# Substitutions in a nanobody against a methyltransferase small domain

The starting design is a 126-residue nanobody, modelled with its CDR3 lying along a strand of the target, a methyltransferase small domain-containing protein from Endopterygota. Every structure and binding outcome here is a computed prediction, not a measurement.

Target sequence: MEELKNAAYFTEYEDLEVHEIMLRDRPRQEAYKNAIMNNTSLFRDKVVMDVGAGTGILSVFCAKAGAKLVYAVEASNLAKVALSVIEENNLTSIVKVCLIL

Starting nanobody: EVQLQASGGGLVQAGGSLRLSCAASGRTYSVASSAWFRQAPGKEREFVTAIIWITGSTSYTDSVKGRFTISRDNAKNTVYLEMNSLKPEDTAVYYCATSKIIIIPDDRSEAEFIYWGQGTQVTVSS

Folding the sequences together gives this model.
Amino acid sequence: MEELKNAAYFTEYEDLEVHEIMLRDRPRQEAYKNAIMNNTSLFRDKVVMDVGAGTGILSVFCAKAGAKLVYAVEASNLAKVALSVIEENNLTSIVKVCLIL
Amino acid sequence: EVQLQASGGGLVQAGGSLRLSCAASGRTYSVASSAWFRQAPGKEREFVTAIIWITGSTSYTDSVKGRFTISRDNAKNTVYLEMNSLKPEDTAVYYCATSKIIIIPDDRSEAEFIYWGQGTQVTVSS
Repeated sequence: MEELKNAAYFTEYEDLEVHEIMLRDRPRQEAYKNAIMNNTSLFRDKVVMDVGAGTGILSVFCAKAGAKLVYAVEASNLAKVALSVIEENNLTSIVKVCLIL
Repeated sequence: EVQLQASGGGLVQAGGSLRLSCAASGRTYSVASSAWFRQAPGKEREFVTAIIWITGSTSYTDSVKGRFTISRDNAKNTVYLEMNSLKPEDTAVYYCATSKIIIIPDDRSEAEFIYWGQGTQVTVSS
């Protein structure tokens, strides 16, 4: 499967759309961040599967907590959002977006 | 967000049986694993059993192996705990919990689980 790349650059519209999605999700993001970052020993050197990853933010926090590999499983069009979020966090070597369960 | 409703507890004599249910509602498409924990009076909450929804794979703490069975009904988004040959030491509040993530290898830690039910009391009399 060819890697999903942003072959062009994000337009201002596409950047605003991604930011809007992330702003709406802010309360869940902070709750996930706290739960994971207070429990980093659970993730260190682990393989993690994030089922229904959505925007990918939980997968990002698992990677930041020390997981060596994270599969962000998302079949919907949110997979493109997840790829953008993962790229913005410089985590493409650790977090892999998967369309198939 | 996932909401969990545990039920089926009660008072039973030693050697008896109970079936607990844990119904999930809300964003249930992202539930990846479910578990039962229990807490006896004055003790820490402990792992009892877990199931991975996709594979059906189960694990059990040693003290319940052969007596307890975890199962799931994907259509109803419900997890069950069938408890047989109950002993007084099984007396506890039983909590169901879920996580949208699977961690390998599994530590059986409470901290792996994001959503928790309110618990259901199981009392086993001598």

Numbering runs sequentially along each chain, without an antibody scheme. In CDR3, Lys100, Ile102 and Ile104 pair backbone to backbone with the target's Val51, Met49 and Val47. Between them, Ile101 and Ile103 rest against the target's Phe43 and its neighbours. Salt bridges join binder Lys100 to target Asp50 and binder Asp107 to target Lys46, while CDR1 reaches the target's Val51.

## Round 1: p.Lys100Met/p.Ile103Tyr

With p.Lys100Met/p.Ile103Tyr installed, the nanobody is predicted to be a far inferior binder. Methionine cannot keep the salt bridge to target Asp50, and tyrosine brings a hydroxyl toward target Phe43. No reliable pose emerges, so either could be responsible.

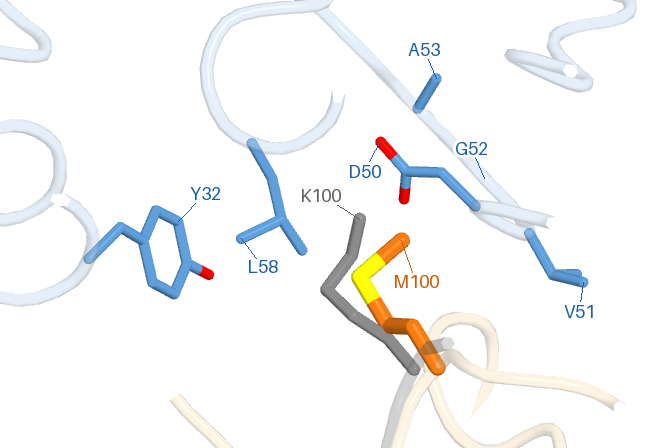
Close-up of p.Lys100Met laid onto the earlier pose near target Asp50, Val51 and Leu58, with the old side chain gray, the new one orange and target residues blue. In every panel, a dashed line is a polar contact in that particular model; some don't hold up in repeat predictions, and the text doesn't count them.

## Round 2: p.Ile103Thr/p.Ile114Glu

In the p.Ile103Thr/p.Ile114Glu variant, modelled recognition of the target is much poorer, with no dependable placement. Threonine offers target Phe43 less nonpolar surface, and glutamate adds charge where CDR3's Ile114 grazes target Tyr32.

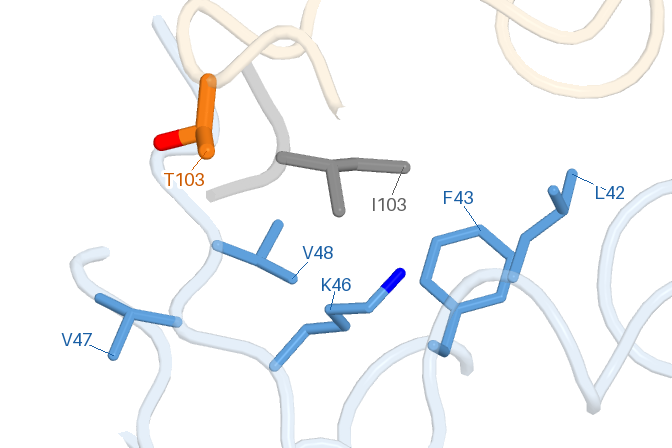
p.Ile103Thr laid onto the earlier pose, beside target Phe43 and Lys46.

## Round 3: p.Ser30Arg/p.Ile104Phe

Relative to the best design so far, still the start, p.Ser30Arg/p.Ile104Phe greatly weakens the predicted association. CDR1's Ser30 only brushes target Val51, and Ile104 bonds to target Val47 through its backbone. Added bulk may disturb either, but the pose is too uncertain to tell.

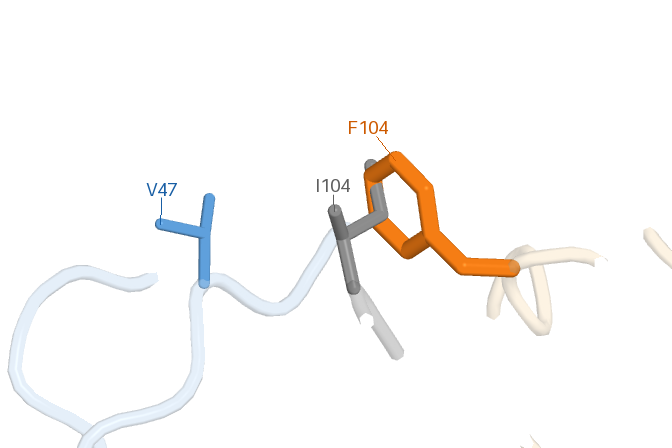
p.Ile104Phe laid onto the earlier pose, beside target Val47.

## Round 4: p.Ala32Ser

For p.Ala32Ser, computed binding is about steady. This CDR1 position loosens its contact with target Val51, while binder Ile101 gains one with target Cys62. A small polar side chain seems tolerated, but the substitution is not kept.

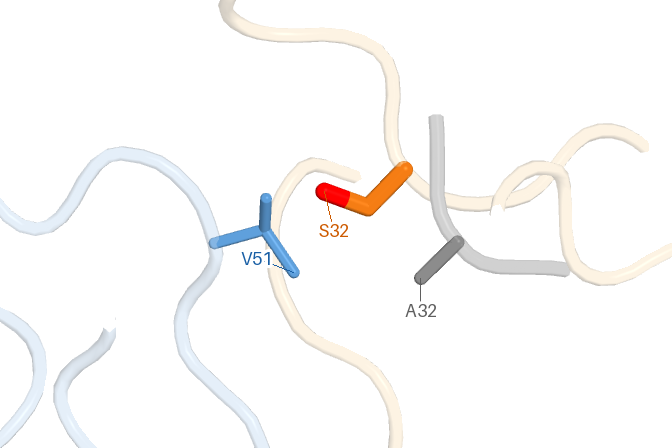
p.Ala32Ser beside target Val51.

## Round 5: p.Ile101Val/p.Ala111Thr

With p.Ile101Val/p.Ala111Thr, the model gives a far inferior binder and no trustworthy pose. Valine may underfill the space Ile101 occupies among target Phe43, Val48, Asp50 and Leu58. Alternatively, threonine may crowd target Asn39, which CDR3's Ala111 touches.

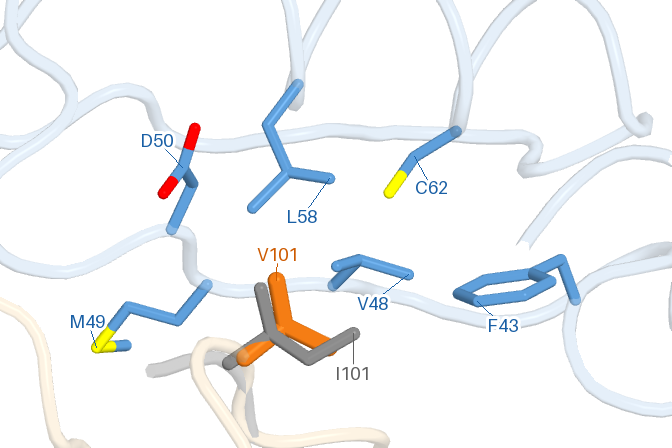
p.Ile101Val among target Phe43, Val48 and Leu58.

## Round 6: p.Ile102Phe/p.Ile103Val

In the p.Ile102Phe/p.Ile103Val variant, predicted recognition is much poorer and the placement unresolved. Both side chains stay hydrophobic, so shape may be at fault: more bulk against target Met49, or less reach toward target Phe43.

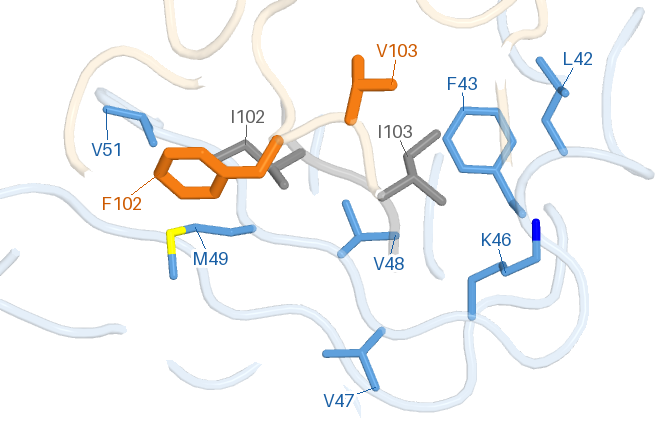
p.Ile102Phe/p.Ile103Val laid onto the earlier pose, near target Met49 and Phe43.

## Round 7: p.Ala32Leu/p.Asp107Glu

Relative to the start, p.Ala32Leu/p.Asp107Glu sharply weakens the modelled association, leaving no credible pose. Leucine may be too large beside target Val51, where alanine and serine fit. Glutamate keeps the charge facing target Lys46 but extends it further.

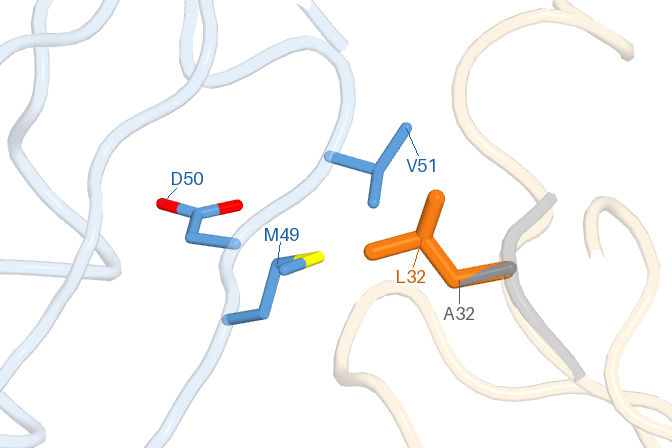
p.Ala32Leu laid onto the earlier pose, near target Val51.

## Round 8: p.Asp107Asn

For p.Asp107Asn, predicted binding is much higher. The salt bridge to target Lys46 becomes a hydrogen bond, and Asn107 still leans on target Leu42 while gaining a hydrogen bond to its backbone. An amide can donate hydrogen bonds as well as accept them, which plausibly suits this helix end better than a carboxylate. This becomes the best design so far.

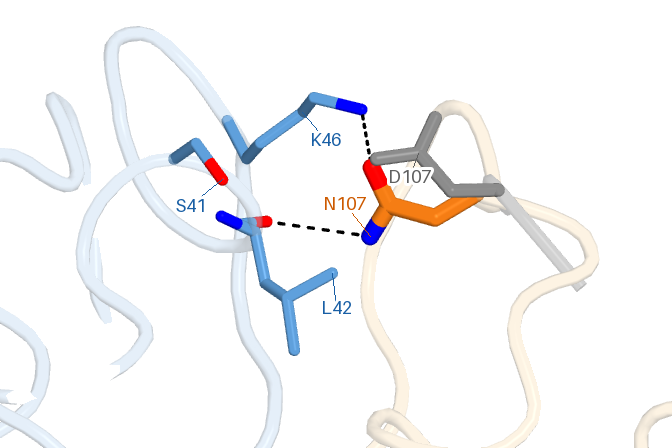
p.Asp107Asn beside target Leu42 and Lys46.

## Round 9: p.Ile104Val/p.Asn107Tyr

With p.Ile104Val/p.Asn107Tyr installed, the nanobody is expected to be far inferior, and its placement is uncertain. Tyrosine removes the amide that bonds to target Leu42 and Lys46, while valine shortens the side chain near target Val47.

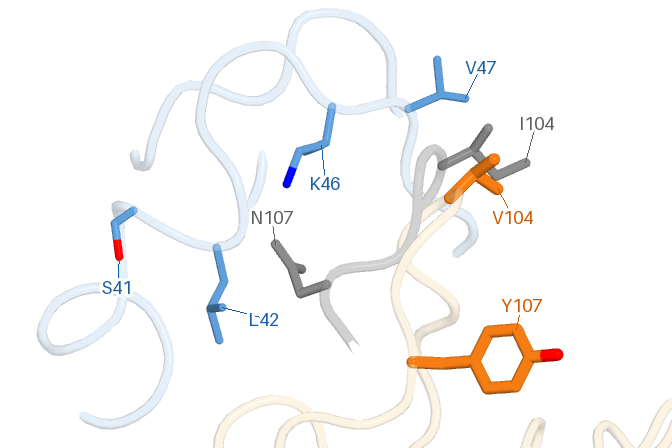
p.Ile104Val/p.Asn107Tyr near target Leu42, Lys46 and Val47.

## Round 10: p.Ile101Tyr/p.Ile104Val

In the p.Ile101Tyr/p.Ile104Val variant, computed recognition is much poorer, without a reliable pose. Ile101 now sits only loosely against target Val48, Leu58 and Cys62, yet a phenol may be too large or polar there. Val104, shared with the previous round, is also a suspect.

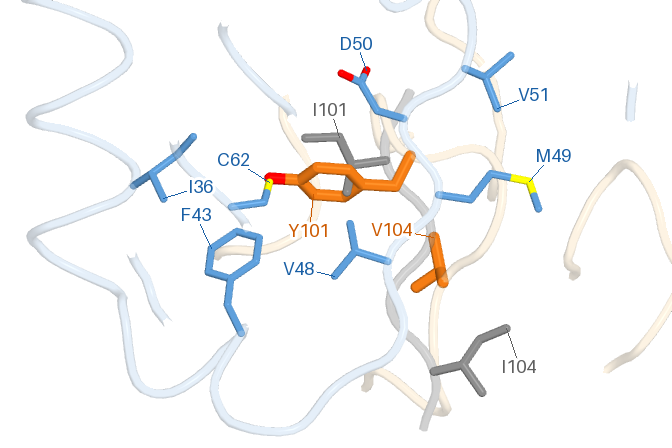
p.Ile101Tyr/p.Ile104Val laid onto the earlier pose, near target Phe43, Val48 and Cys62.

## Round 11: p.Pro105Val

Relative to the best design so far, p.Pro105Val alone greatly weakens the predicted association, and no convincing pose remains. Pro105 rests against target Lys46 and hydrogen-bonds to it through its backbone. Its ring probably holds CDR3 in shape just beyond the paired strand.

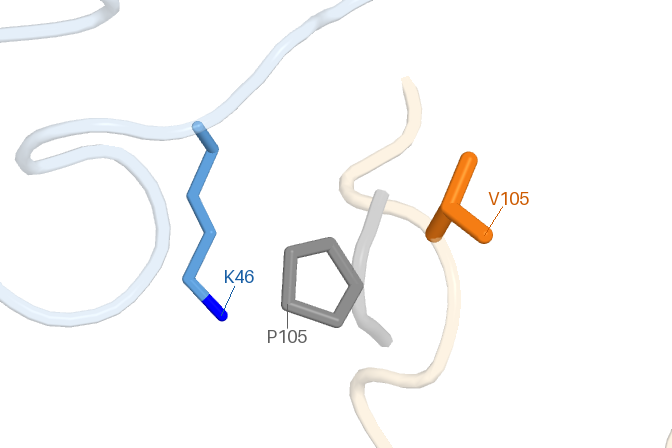
p.Pro105Val laid onto the earlier pose, beside target Lys46.

## Round 12: p.Ile103Glu/p.Asn107Thr

For p.Ile103Glu/p.Asn107Thr, modelled binding is far lower and the pose indeterminate. Glutamate could pair with target Lys46 but would put charge against target Phe43. Threonine may not reach Asn107's hydrogen-bond partners.

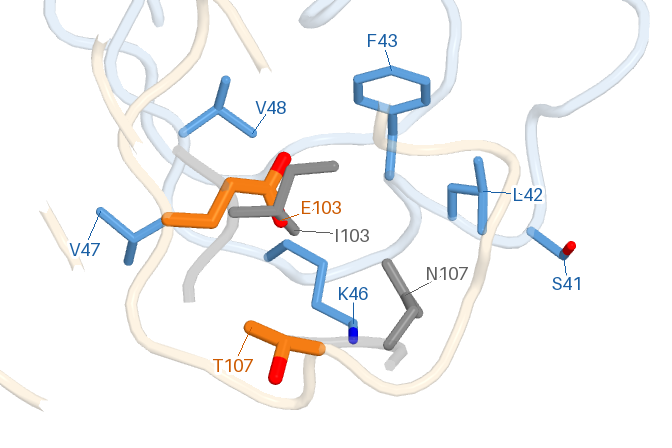
p.Ile103Glu/p.Asn107Thr laid onto the earlier pose, near target Leu42, Phe43 and Lys46.

## Round 13: p.Asn107Pro/p.Ser109Asp

With p.Asn107Pro/p.Ser109Asp, the prediction is a far inferior binder. Pro107 makes no lasting target contact, and binder Pro105 loses its hydrogen bond to target Lys46. CDR3's Asp109 touches target Leu42 more firmly than serine does, apparently without compensating.

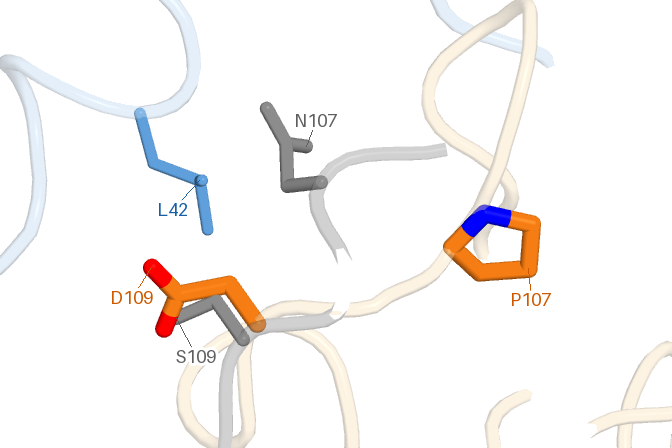
p.Asn107Pro/p.Ser109Asp beside target Leu42, with the old binder laid onto the new pose.

## Round 14: p.Ile101Arg/p.Pro105Gln

In the p.Ile101Arg/p.Pro105Gln variant, predicted recognition is much poorer, with no settled placement. Arginine brings charge into largely nonpolar surroundings near target Val48 and Leu58. Losing the proline might be enough by itself, judging from round 11.

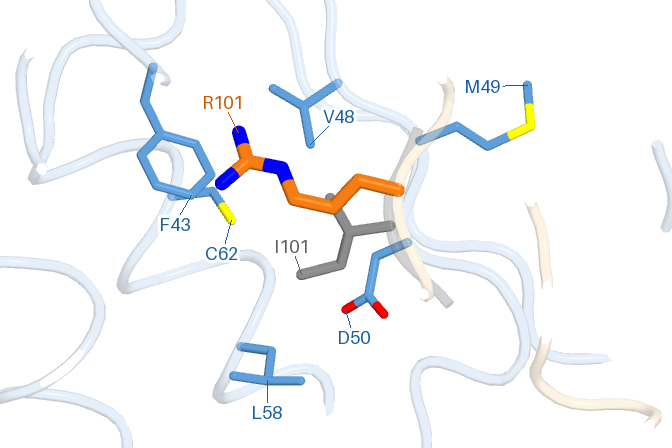
p.Ile101Arg laid onto the earlier pose, among target Phe43, Val48 and Leu58.

## Round 15: p.Ile104Leu/p.Glu112Leu

Relative to the best design so far, p.Ile104Leu/p.Glu112Leu strengthens the predicted association. Leu104 keeps the backbone bond to target Val47 and adds side-chain contact. In CDR3, where Glu112 only skims target Leu42, Leu112 nestles among target Ala35, Ile36, Leu42 and Phe43.

Binder Lys100 also gains target Tyr32, while Pro105 lets go of target Lys46 and Asn107 loses its bond to the target Leu42 backbone. The extra hydrophobic burial probably outweighs those losses, though neither leucine is tested alone. Both carry forward.

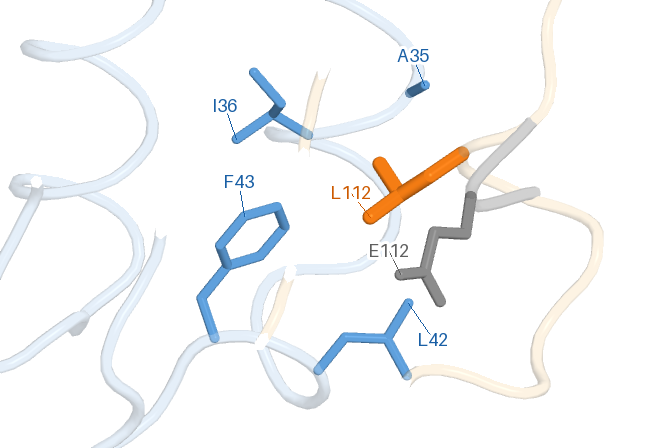
p.Glu112Leu among target Ala35, Ile36, Leu42 and Phe43, with the old binder laid onto the new pose.

## Round 16: p.Lys100Thr/p.Ile103Phe

For p.Lys100Thr/p.Ile103Phe, computed binding is higher. Thr100 gives up the salt bridge to target Asp50, keeps the backbone bonds to target Tyr32 and Val51, and gains a hydrogen bond to target Arg28. Phe103 retains target Leu42, Phe43 and Lys46 and also reaches target Val48.

Binder Ile101 trades target Phe43 and Cys62 for Leu58 and a backbone bond to Tyr32. The salt bridge appears dispensable here, and a ring seems to suit the nonpolar patch, but the credit cannot be divided. Both substitutions are kept.

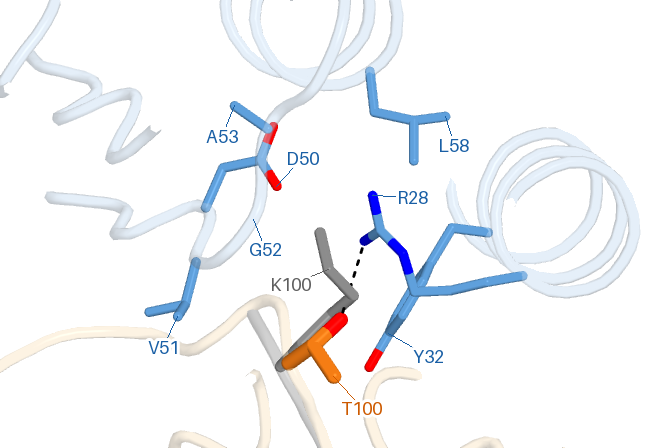
p.Lys100Thr near target Arg28, Tyr32, Asp50 and Val51.

## Round 17: p.Leu104Phe/p.Tyr115Phe

With p.Leu104Phe/p.Tyr115Phe installed, the nanobody is predicted to be far inferior. Phe104 keeps leucine's contacts with target Val47 and Met49, and Phe115 in CDR3 sits closer to target Arg28 than tyrosine does. These contacts do not explain the drop.

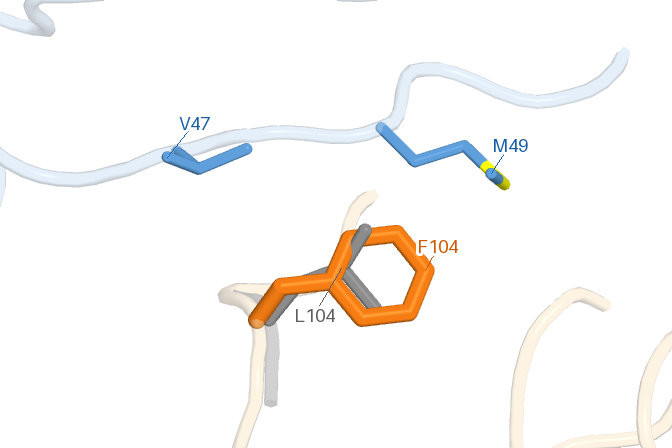
p.Leu104Phe beside target Val47 and Met49.

## Round 18: p.Ile114Asp

In the p.Ile114Asp variant, modelled recognition is much poorer, and the pose becomes unreliable. Ile114 by now lies against target Arg28, Ala31 and Tyr32. Despite the nearby arginine, this helix face seems to prefer nonpolar cover to an acid, consistent with round 2.

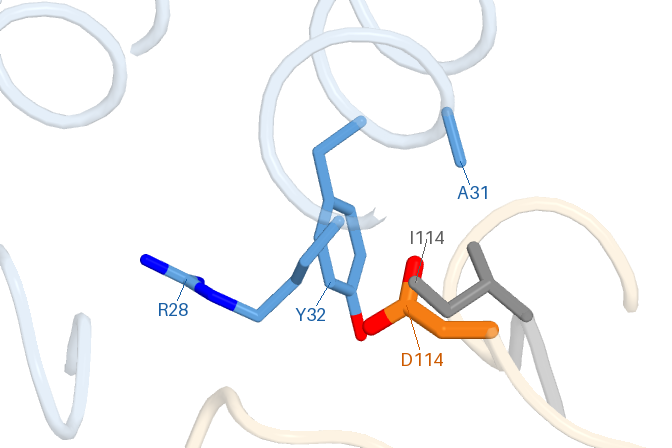
p.Ile114Asp laid onto the earlier pose, near target Arg28, Ala31 and Tyr32.

## The final design

The best design overall comes from round 16 and carries p.Lys100Thr/p.Ile103Phe/p.Ile104Leu/p.Asp107Asn/p.Glu112Leu. Its interface is confidently modelled, and it is predicted to bind far better than the start.

Final nanobody: EVQLQASGGGLVQAGGSLRLSCAASGRTYSVASSAWFRQAPGKEREFVTAIIWITGSTSYTDSVKGRFTISRDNAKNTVYLEMNSLKPEDTAVYYCATSTIIFLPDNRSEALFIYWGQGTQVTVSS

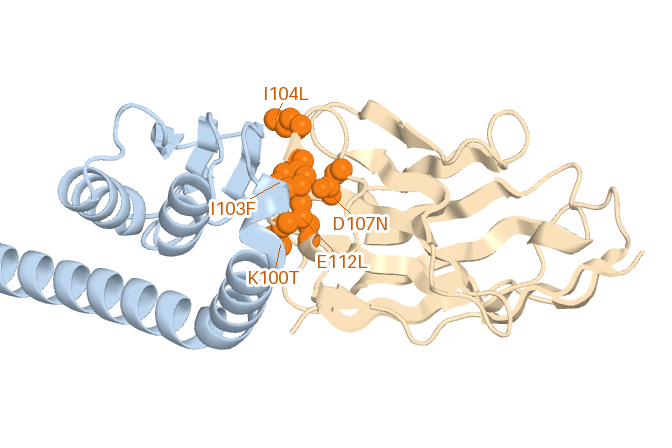
The whole final complex, with the target pale blue, the binder pale orange and side chains that differ from the start as orange spheres.

## What this target wants from a binder

The predictions favor a CDR3 whose positions 100, 102 and 104 pair with the backbone of target Val51, Met49 and Val47. Around that pairing they favor hydrophobic side chains: isoleucine at 101 and 102, phenylalanine at 103, leucine at 104 and 112, and isoleucine at 114. These cover the target's strand and the helical surface around its Tyr32, Leu42, Phe43 and Leu58.

Neutral polar residues suit the flanks, with threonine at binder position 100 facing target Arg28 and asparagine at 107. Neither starting salt bridge is retained. Asn107 gives the clearest single-substitution gain, although it is no longer a main contact in the final model. Binder position 32 appears best kept small.

The predictions most directly disfavor replacing binder Pro105 with valine or Ile114 with aspartate. Charged or smaller side chains at 101 and 103, tyrosine at either, and valine or phenylalanine at 104 also fare badly, but only in paired substitutions, so those warnings are less certain.